# A minibinder at the surface of Immunity protein 42

The target was Immunity protein 42 from Psychrobacter, or possibly one domain of it.

Target sequence: MKKIGNGVIFFEVDDSYSFDGLLPLRINIKGHYLGTLESPTYLTSFMGEMESIVQDNCYLNENARIDNIESILFNEYGELVDMYRITIEETFDDFSKRVVRNNESIFFYFKLFSNAFFEYSEVKENEDILECISKKDYVDALALLKEYTASLNI

Starting binder sequence: MERERREVEELYEKYKDKDNQVDDYFRSFLLQTRFMKERFPGRYERYFRRSAGRFLRKVRRLFRRR

Folding the sequences together gives this model.
Amino acid sequence: MKKIGNGVIFFEVDDSYSFDGLLPLRINIKGHYLGTLESPTYLTSFMGEMESIVQDNCYLNENARIDNIESILFNEYGELVDMYRITIEETFDDFSKRVVRNNESIFFYFKLFSNAFFEYSEVKENEDILECISKKDYVDALALLKEYTASLNI
Amino acid sequence: MERERREVEELYEKYKDKDNQVDDYFRSFLLQTRFMKERFPGRYERYFRRSAGRFLRKVRRLFRRR
């Protein structure tokens, strides 16, 4: 079990059984876990989704700030909007997920569904998690993951 | 599961030559469902149906949004 990244965001990886482009991994953002290690993730698609967070304009909102992010993600009735939805990979489907970036920072929203397929001892169901990290910290952690996974040759 | 498998295979054959991402989606489907069948056979049928639905939605979105 390895942790790849930094103190803000890291990827937890079980490299004891990686095969056919599959790697057990999950994400930790500021102490909150996203995803599962019970089933391995298809790495090619995962890496593409993670890169899209900082490359694709569908996640860009230049006006997003800490003081307005909730009004961007939730409507006047307190319901989560459909905009900024991200899928990632099948091993993350037990979570509702949104991502918004501005020029400097990335806002991550996620919530574990009460009818999750996998078991999550470290995660509370139906709890809204909203965290902000710098784009630099995100990119740095992802670069380390790319280097590590390239060394696995899977 | 036979109906969902047929739907996945039909959509894959229809679109596999139109965008390389379809192959990645199909490979993820095959590898993930095979792992689940071998490792967690009691959960396999439920997982297979969810994974098939995911594949169909991703392929349909890919060609609707272009």
């Amino acid at each position: 079990m390895k942790k790849i990244g930094n103190g803000v965001i890291f990827f937890e990886v079980d490299d004891s059984y990686s095969f056919d482009g599959l790697l057990p991994l999950r994400i930790n953002i500021k102490g909150h876990y996203l995803g599962t290690l019970e089933s391995p993730t298809y790495l090619t698609s995962f890496m593409g989704e993670m890169e899209s967070i900082v490359q694709d304009n569908c996640y860009l909102n230049e006006n997003a700030r800490i003081d307005n992010i909730e009004s961007i993600l939730f409507n006047e009735y307190g319901e989560l909007v459909d905009m900024y939805r991200i899928t990632i990979e099948e091993t993350f489907d037990d979570f509702s997920k949104r991502v918004v970036r501005n020029n400097e920072s990335i806002f991550f929203y996620f919530k574990l569904f009460s009818n999750a397929f996998f078991e999550y001892s470290e995660v509370k169901e139906n709890e809204d998690i909203l965290e902000c990290i710098s784009k630099k910290d995100y990119v740095d952690a992802l670069a380390l993951l790319k280097e590590y996974t390239a060394s696995l040759n899977i | 599961m036979e109906r969902e498998r047929r739907e996945v295979e039909e959509l894959y054959e229809k679109y596999k030559d139109k965008d390389n991402q379809v192959d990645d989606y199909f490979r993820s489907f095959l590898l993930q469902t095979r792992f689940m069948k071998e490792r967690f056979p009691g959960r396999y049928e439920r997982y297979f149906r969810r994974s098939a639905g995911r594949f169909l939605r991703k392929v349909r979105r890919l060609f609707r949004r272009r």

All structures and outcomes here were computed rather than measured, each effect coming from a comparison of predicted interfaces.

## Around the target's Glu38 and Tyr42

The first step swapped the binder's arginine 27 to leucine, phenylalanine 40 to histidine and arginine 43 to glutamine, and predicted binding was reduced. In the starting binder, Arg27 in the second helix lay against the target's Tyr42, while Phe40 in the following loop grazed its Glu38. Arg43, in the binder's third helix, formed a salt bridge with Glu38 and rested on the target's Phe117. Glutamine lacks the charge for that bridge, but the variant could not be placed reliably, and no swap could be singled out.

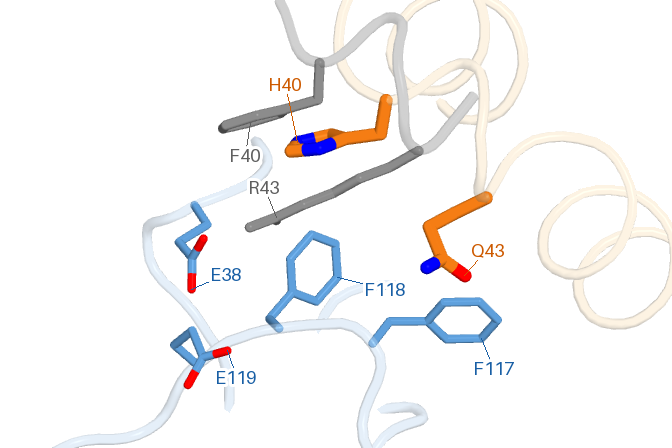
Arginine 43 to glutamine and phenylalanine 40 to histidine near the target's Glu38, Phe117 and Phe118, with old side chains gray, new ones orange and target residues blue. Here and below, any dashes link polar atoms that lie close in one sampled model; the text goes by what most predictions agree on, which may be fewer bonds.

Swapping aspartate 24 to threonine, in the second helix, left predicted binding essentially unchanged. The aspartate had hydrogen-bonded to the target's Tyr42, whereas threonine leaned on its Ser45. The binder's Arg27 picked up a hydrogen bond to Tyr42, perhaps compensating. The starting design remained the incumbent, the best so far.

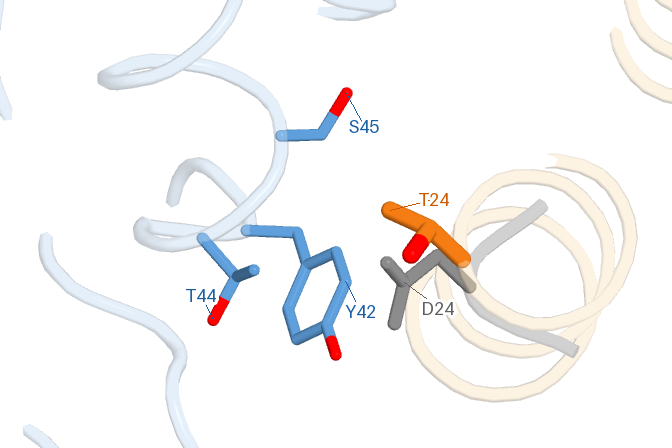
Aspartate 24 to threonine beside the target's Tyr42, Thr44 and Ser45.

## The acidic loop at the target's Glu89 to Asp94

Arginine 54 to histidine, in the third helix, was predicted to improve binding. Arginine had packed against the target's Glu89 and Glu90 and formed a salt bridge with its Asp93. Histidine kept that packing, settled against Asp93 and hydrogen-bonded to it. The binder's Arg50 and Arg43 also gained hydrogen bonds to the target backbone. A compact polar ring may have let the helix seat better here than a long charged chain did. This variant became the incumbent.

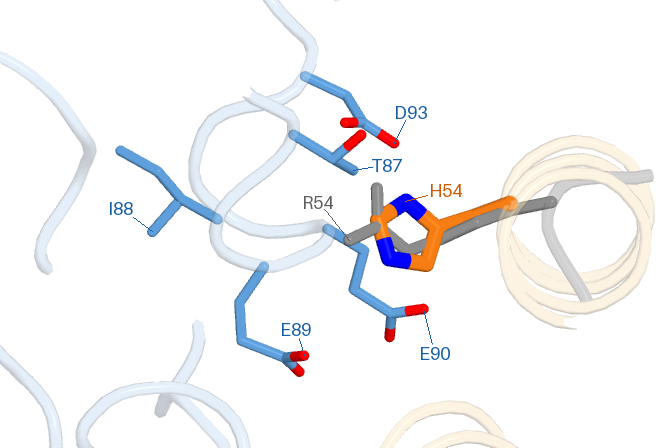
Arginine 54 to histidine among the target's Glu89, Glu90 and Asp93.

## Along the binder's second helix

With phenylalanine 35 swapped to leucine, computed binding went down. The aromatic ring had reached the target's Tyr17, Phe19, Ser39 and Pro40, but leucine held only Pro40. Although still hydrophobic, it apparently lacked the breadth to cover this patch, and the swap was dropped.

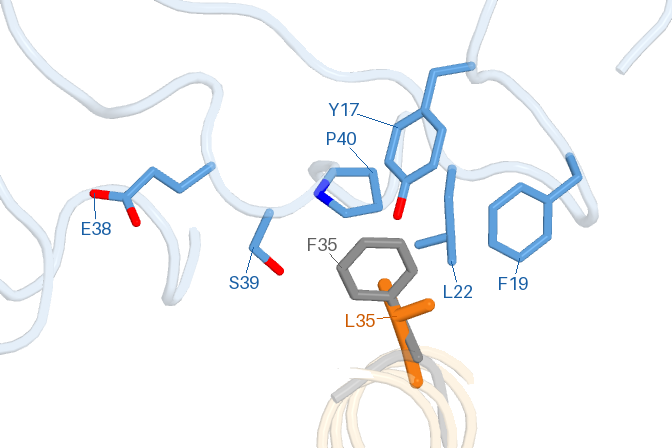
Phenylalanine 35 to leucine near the target's Tyr17, Phe19, Ser39 and Pro40.

Aspartate 24 to proline made a far poorer predicted binder. The side chain's contact moved from the target's Tyr42 to its Thr44. Further away, the binder's Gln32 lost its hydrogen bond to the backbone of the target's Pro40, and its Arg43 lost the bridge to the target's Glu38. Since threonine had been tolerated, the likelier cause was proline's rigid backbone shifting the helix, not the absence of aspartate.

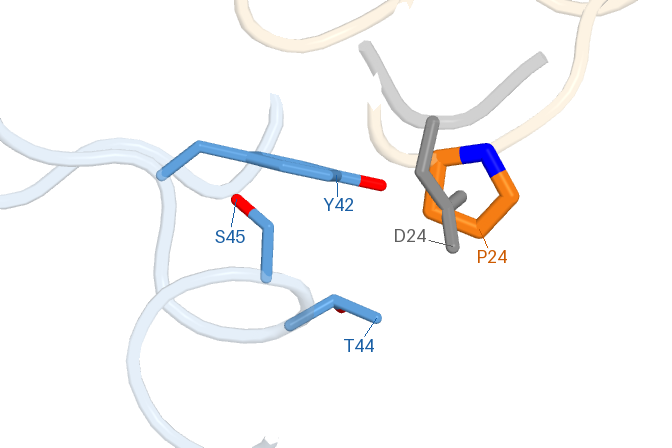
Aspartate 24 to proline beside the target's Tyr42, Thr44 and Ser45.

The next step combined leucine 31 to arginine, arginine 34 to asparagine, arginine 46 to alanine and tyrosine 47 to phenylalanine, and predicted binding was improved. Arg31 preserved leucine's packing on the target's Asp20, Leu22 and Tyr42, adding a salt bridge to Asp20 and a hydrogen bond to its backbone. It took over the bridge from binder position 34, where asparagine made no lasting contact. In the third helix, Ala46 largely gave up contact with the target's Phe117, while Phe47 stayed on Phe117 and Phe118 without tyrosine's hydrogen bond to the target's Glu90. Arginine's greasy stem and charged tip plausibly suited position 31, though its contribution was not isolated. All four swaps entered the incumbent.

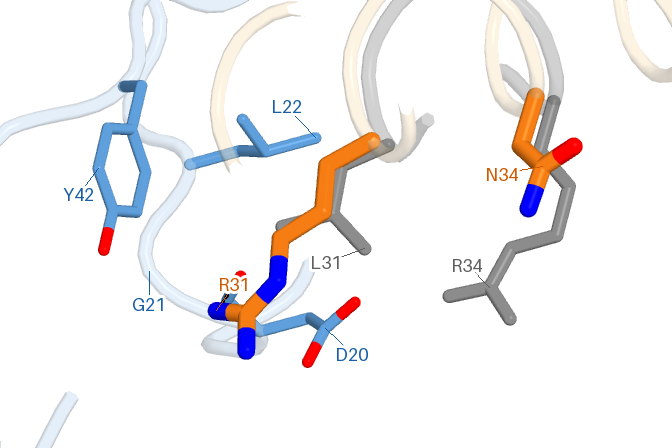
Leucine 31 to arginine and arginine 34 to asparagine near the target's Asp20, Leu22 and Tyr42.

## The target's Pro40 and Glu90 and their neighbours

Phenylalanine 35 to histidine, phenylalanine 40 to methionine and arginine 50 to glutamate were together predicted to impair binding severely. No dependable arrangement of the complex emerged. The binder's Phe40 had been marginal, but its Phe35 had covered the target's Tyr17, Ser39 and Pro40, and its Arg50 had paired with the target's Asp94. A more polar ring on that patch, or a negative charge facing the acidic loop, could have been costly.

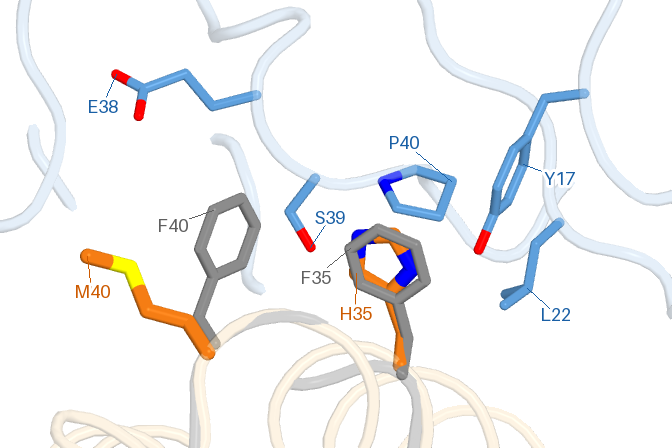
Phenylalanine 35 to histidine and phenylalanine 40 to methionine, laid onto the earlier design's pose, near the target's Tyr17, Glu38 and Pro40.

Computed binding fell sharply with glutamine 32 to leucine, phenylalanine 35 to leucine, arginine 43 to alanine and alanine 46 to lysine. The variant's position on the target was uncertain. It repeated the unfavorable leucine at binder position 35 and removed the side chains that had bonded to the target's Pro40 backbone (from Gln32) and Glu38 (from Arg43). These losses may have compounded.

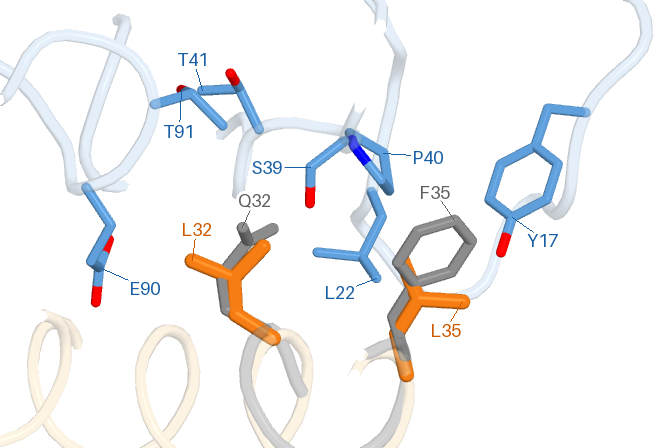
Glutamine 32 to leucine and phenylalanine 35 to leucine, laid onto the earlier design's pose, near the target's Tyr17, Leu22, Pro40 and Glu90.

Swapping arginine 27 to leucine, serine 28 to phenylalanine and phenylalanine 29 to glutamate was expected to hurt greatly. The binder's small Ser28 had sat against the target's Tyr42 while hydrogen-bonding to its Glu89 and Glu90. A bulky ring could not make those bonds and might have crowded the site, while the binder's new Glu29 might have repelled Glu90. Without a trustworthy model of the complex, both ideas remained conjecture.

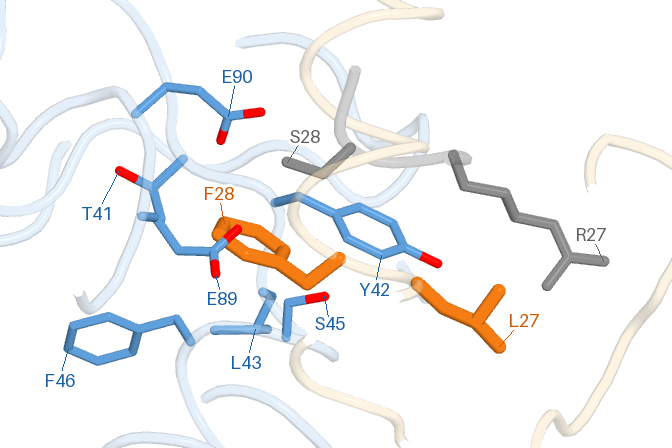
Serine 28 to phenylalanine and arginine 27 to leucine, laid onto the earlier design's pose, near the target's Tyr42, Glu89 and Glu90.

Predicted binding was also much reduced by glutamine 32 to serine, phenylalanine 35 to aspartate and histidine 54 to arginine. No clear binding mode was found. The step undid the favorable histidine beside the target's Asp93, shortened the side chain reaching its Leu22 and Glu90, and put a charge where a ring had covered its Tyr17 and Pro40.

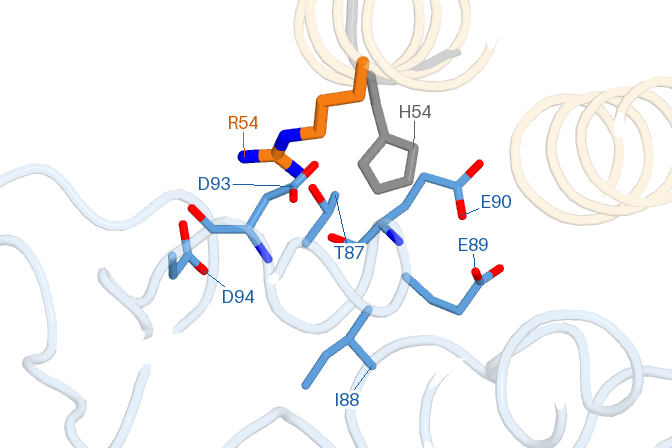
Histidine 54 to arginine, laid onto the earlier design's pose, among the target's Glu89, Glu90 and Asp93.

## The target's Asp20, Leu22 and Tyr42

Aspartate 24 to glutamate, arginine 31 to lysine and arginine 43 to threonine gave a much poorer predicted binder. The binder's Glu24 hydrogen-bonded to the target's Tyr42, and its Lys31 kept the bonds to the target's Asp20 but no longer touched Leu22. Thr43 still rested on the target's Phe117, yet lost both the bond to its backbone and the bridge to Glu38. The binder's Phe47 also slipped off the target's Phe118. Losing the long cation at position 43 was a plausible, unproven cause.

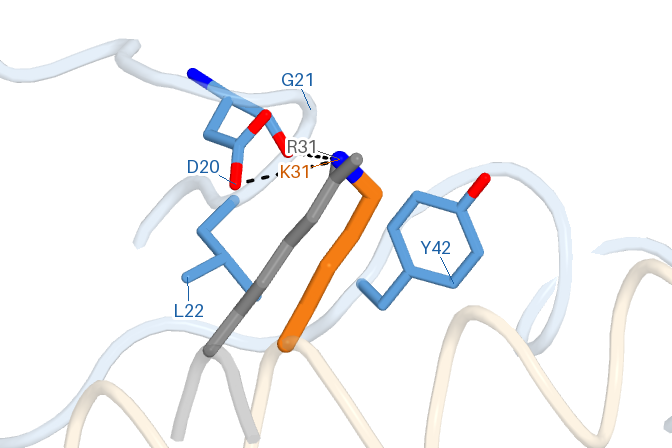
Arginine 31 to lysine near the target's Asp20, Leu22 and Tyr42.

Arginine 31 to leucine, phenylalanine 47 to tyrosine and lysine 58 to glutamine lowered computed binding. Leu31 retained the packing but not the bonds to the target's Asp20, while Tyr47 regained its hydrogen bond to the target's Glu90. In the third helix, Gln58 hydrogen-bonded to the target's Thr87 but gave up lysine's bridge to Glu89 and its bond to the Ile88 backbone. Shedding positive charge against an acidic surface may explain the decline.

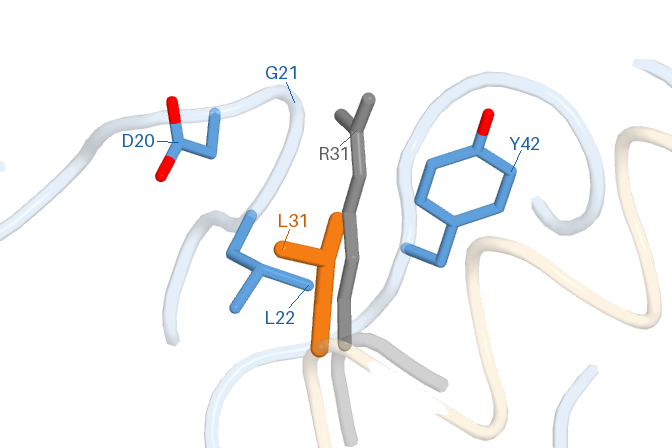
Arginine 31 to leucine near the target's Asp20, Leu22 and Tyr42.

Arginine 27 to aspartate made no appreciable difference to predicted binding, and the incumbent stood. Both side chains lay against the target's Tyr42, so this contact apparently did not require a positive charge.

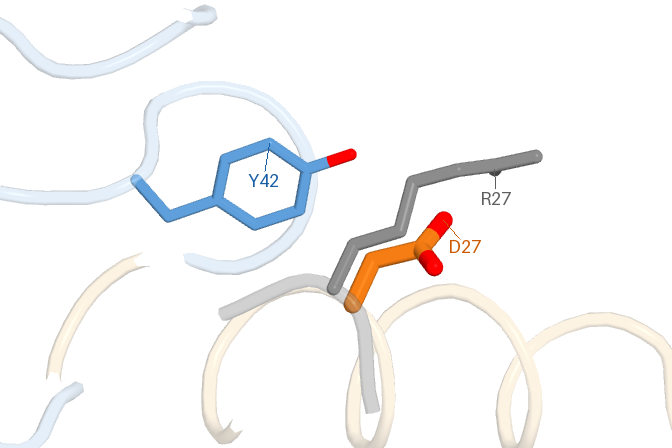
Arginine 27 to aspartate beside the target's Tyr42.

## The binder's third helix and adjoining contacts

Phenylalanine 29 to isoleucine, serine 51 to lysine, arginine 57 to glutamate and arginine 61 to lysine were predicted to impair binding heavily. The variant could not be positioned with confidence. The binder's Phe29 and Ser51 had only brushed the target's Glu90, whereas its Arg57 had bridged to the target's Asp93 and its Arg61 had bonded to the backbone of the target's Arg85. Charge reversal opposite Asp93 was a reasonable suspect.

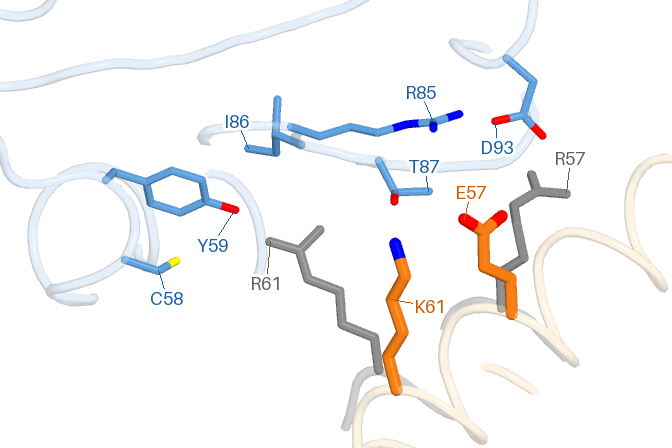
Arginine 61 to lysine and arginine 57 to glutamate, laid onto the earlier design's pose, near the target's Tyr59, Arg85 and Asp93.

Glutamine 32 to methionine, methionine 36 to glutamate and serine 51 to lysine yielded a better predicted binder. Met32 gave up the bond to the target's Pro40 backbone and packed on its Tyr42 and Glu90. Glu36 hydrogen-bonded to the target's Ser39, and the binder's Arg43 now touched the target's Phe118, where Met36 had rested. Lys51 formed a salt bridge with the target's Glu89, which suggested that this swap alone had not caused the preceding decline. The three swaps shared the credit and joined the incumbent.

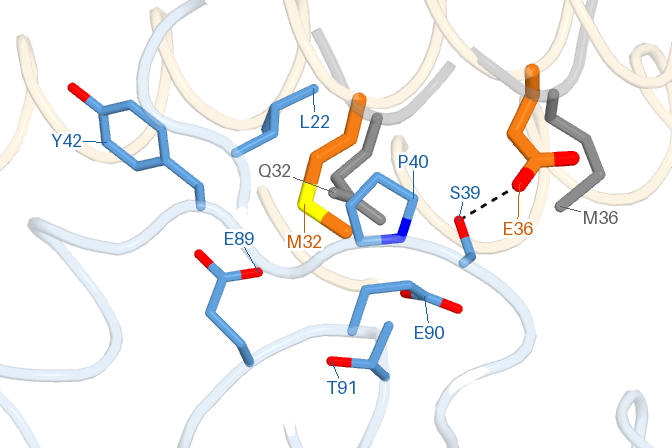
Glutamine 32 to methionine and methionine 36 to glutamate near the target's Ser39, Pro40, Tyr42 and Glu90.

Computed binding dropped steeply with arginine 43 to lysine, arginine 50 to tryptophan, arginine 61 to tyrosine and arginine 65 to proline. No reliable complex was obtained. The arginines had engaged, respectively, the target's Glu38, its Glu90 and Asp94, its Tyr59 and Arg85, and its Asp56. Most of their charge was removed, and proline may also have disturbed the end of the helix.

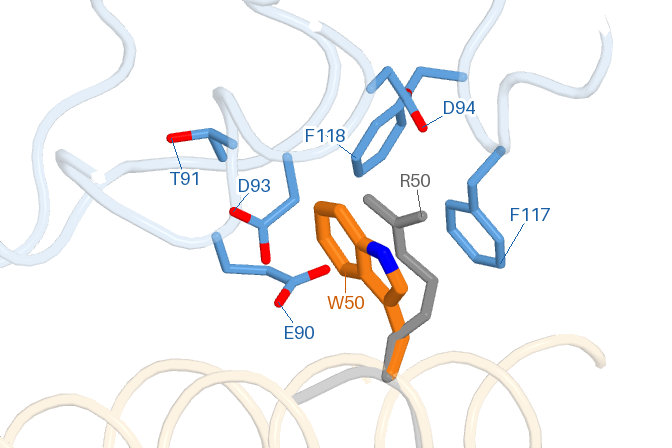
Arginine 50 to tryptophan, laid onto the earlier design's pose, near the target's Glu90, Asp94 and Phe117.

Arginine 27 to leucine, arginine 50 to lysine and arginine 65 to isoleucine were expected to hurt substantially. The binder's placement was again unresolved. Leucine could not hydrogen-bond to the target's Tyr42, nor isoleucine pair with its Asp56. Lysine kept the charge but lacked arginine's broad, flat tip, which may have helped span the target's Glu90 and Asp94.

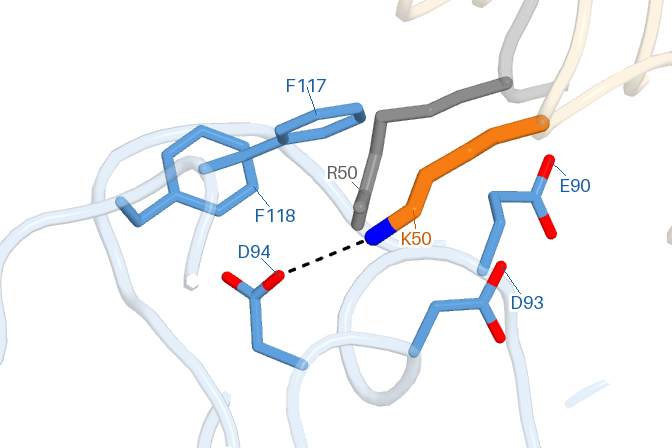
Arginine 50 to lysine near the target's Glu90, Asp94 and Phe117.

## The interface as a whole

The best design overall was the incumbent formed when Met32, Glu36 and Lys51 joined the earlier His54, Arg31, Asn34, Ala46 and Phe47. It was a far better predicted binder than the start, with a confidently modelled interface.

Final binder sequence: MERERREVEELYEKYKDKDNQVDDYFRSFLRMTNFEKERFPGRYEAFFRRKAGHFLRKVRRLFRRR

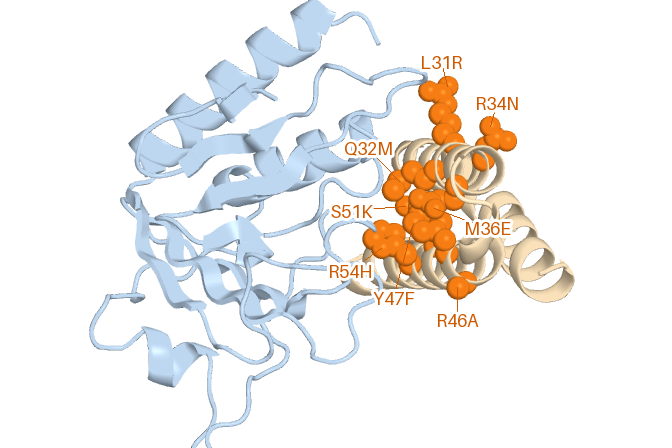
The final complex, with the target pale blue, the binder pale orange and side chains that differ from the start shown as orange spheres.

The predictions favored a binder that met this acidic surface with positive charge and covered its aromatic patches. In the second helix, that meant Phe35 over the target's Tyr17 and Pro40, Arg31 at its Asp20, and a small Ser28 and flexible Met32 beside its Tyr42. In the third, it meant Phe47 on the target's Phe117 and Phe118, a compact His54 at its Asp93, and long cations at binder positions 43, 50, 51, 57 and 58, facing the target's Glu38, Asp94, Glu89, Asp93 and Glu49 respectively. Only the preferences at positions 35 and 54 rested on single swaps. The others were inferred from contacts and combined steps.

Binder positions 24 and 27 each tolerated another polar side chain. The predictions argued against proline at 24 and leucine at 35 and, less directly, against leucine at 27, bulk at 28, replacing Arg43 or Arg50, and placing negative charge opposite the target's acidic loop.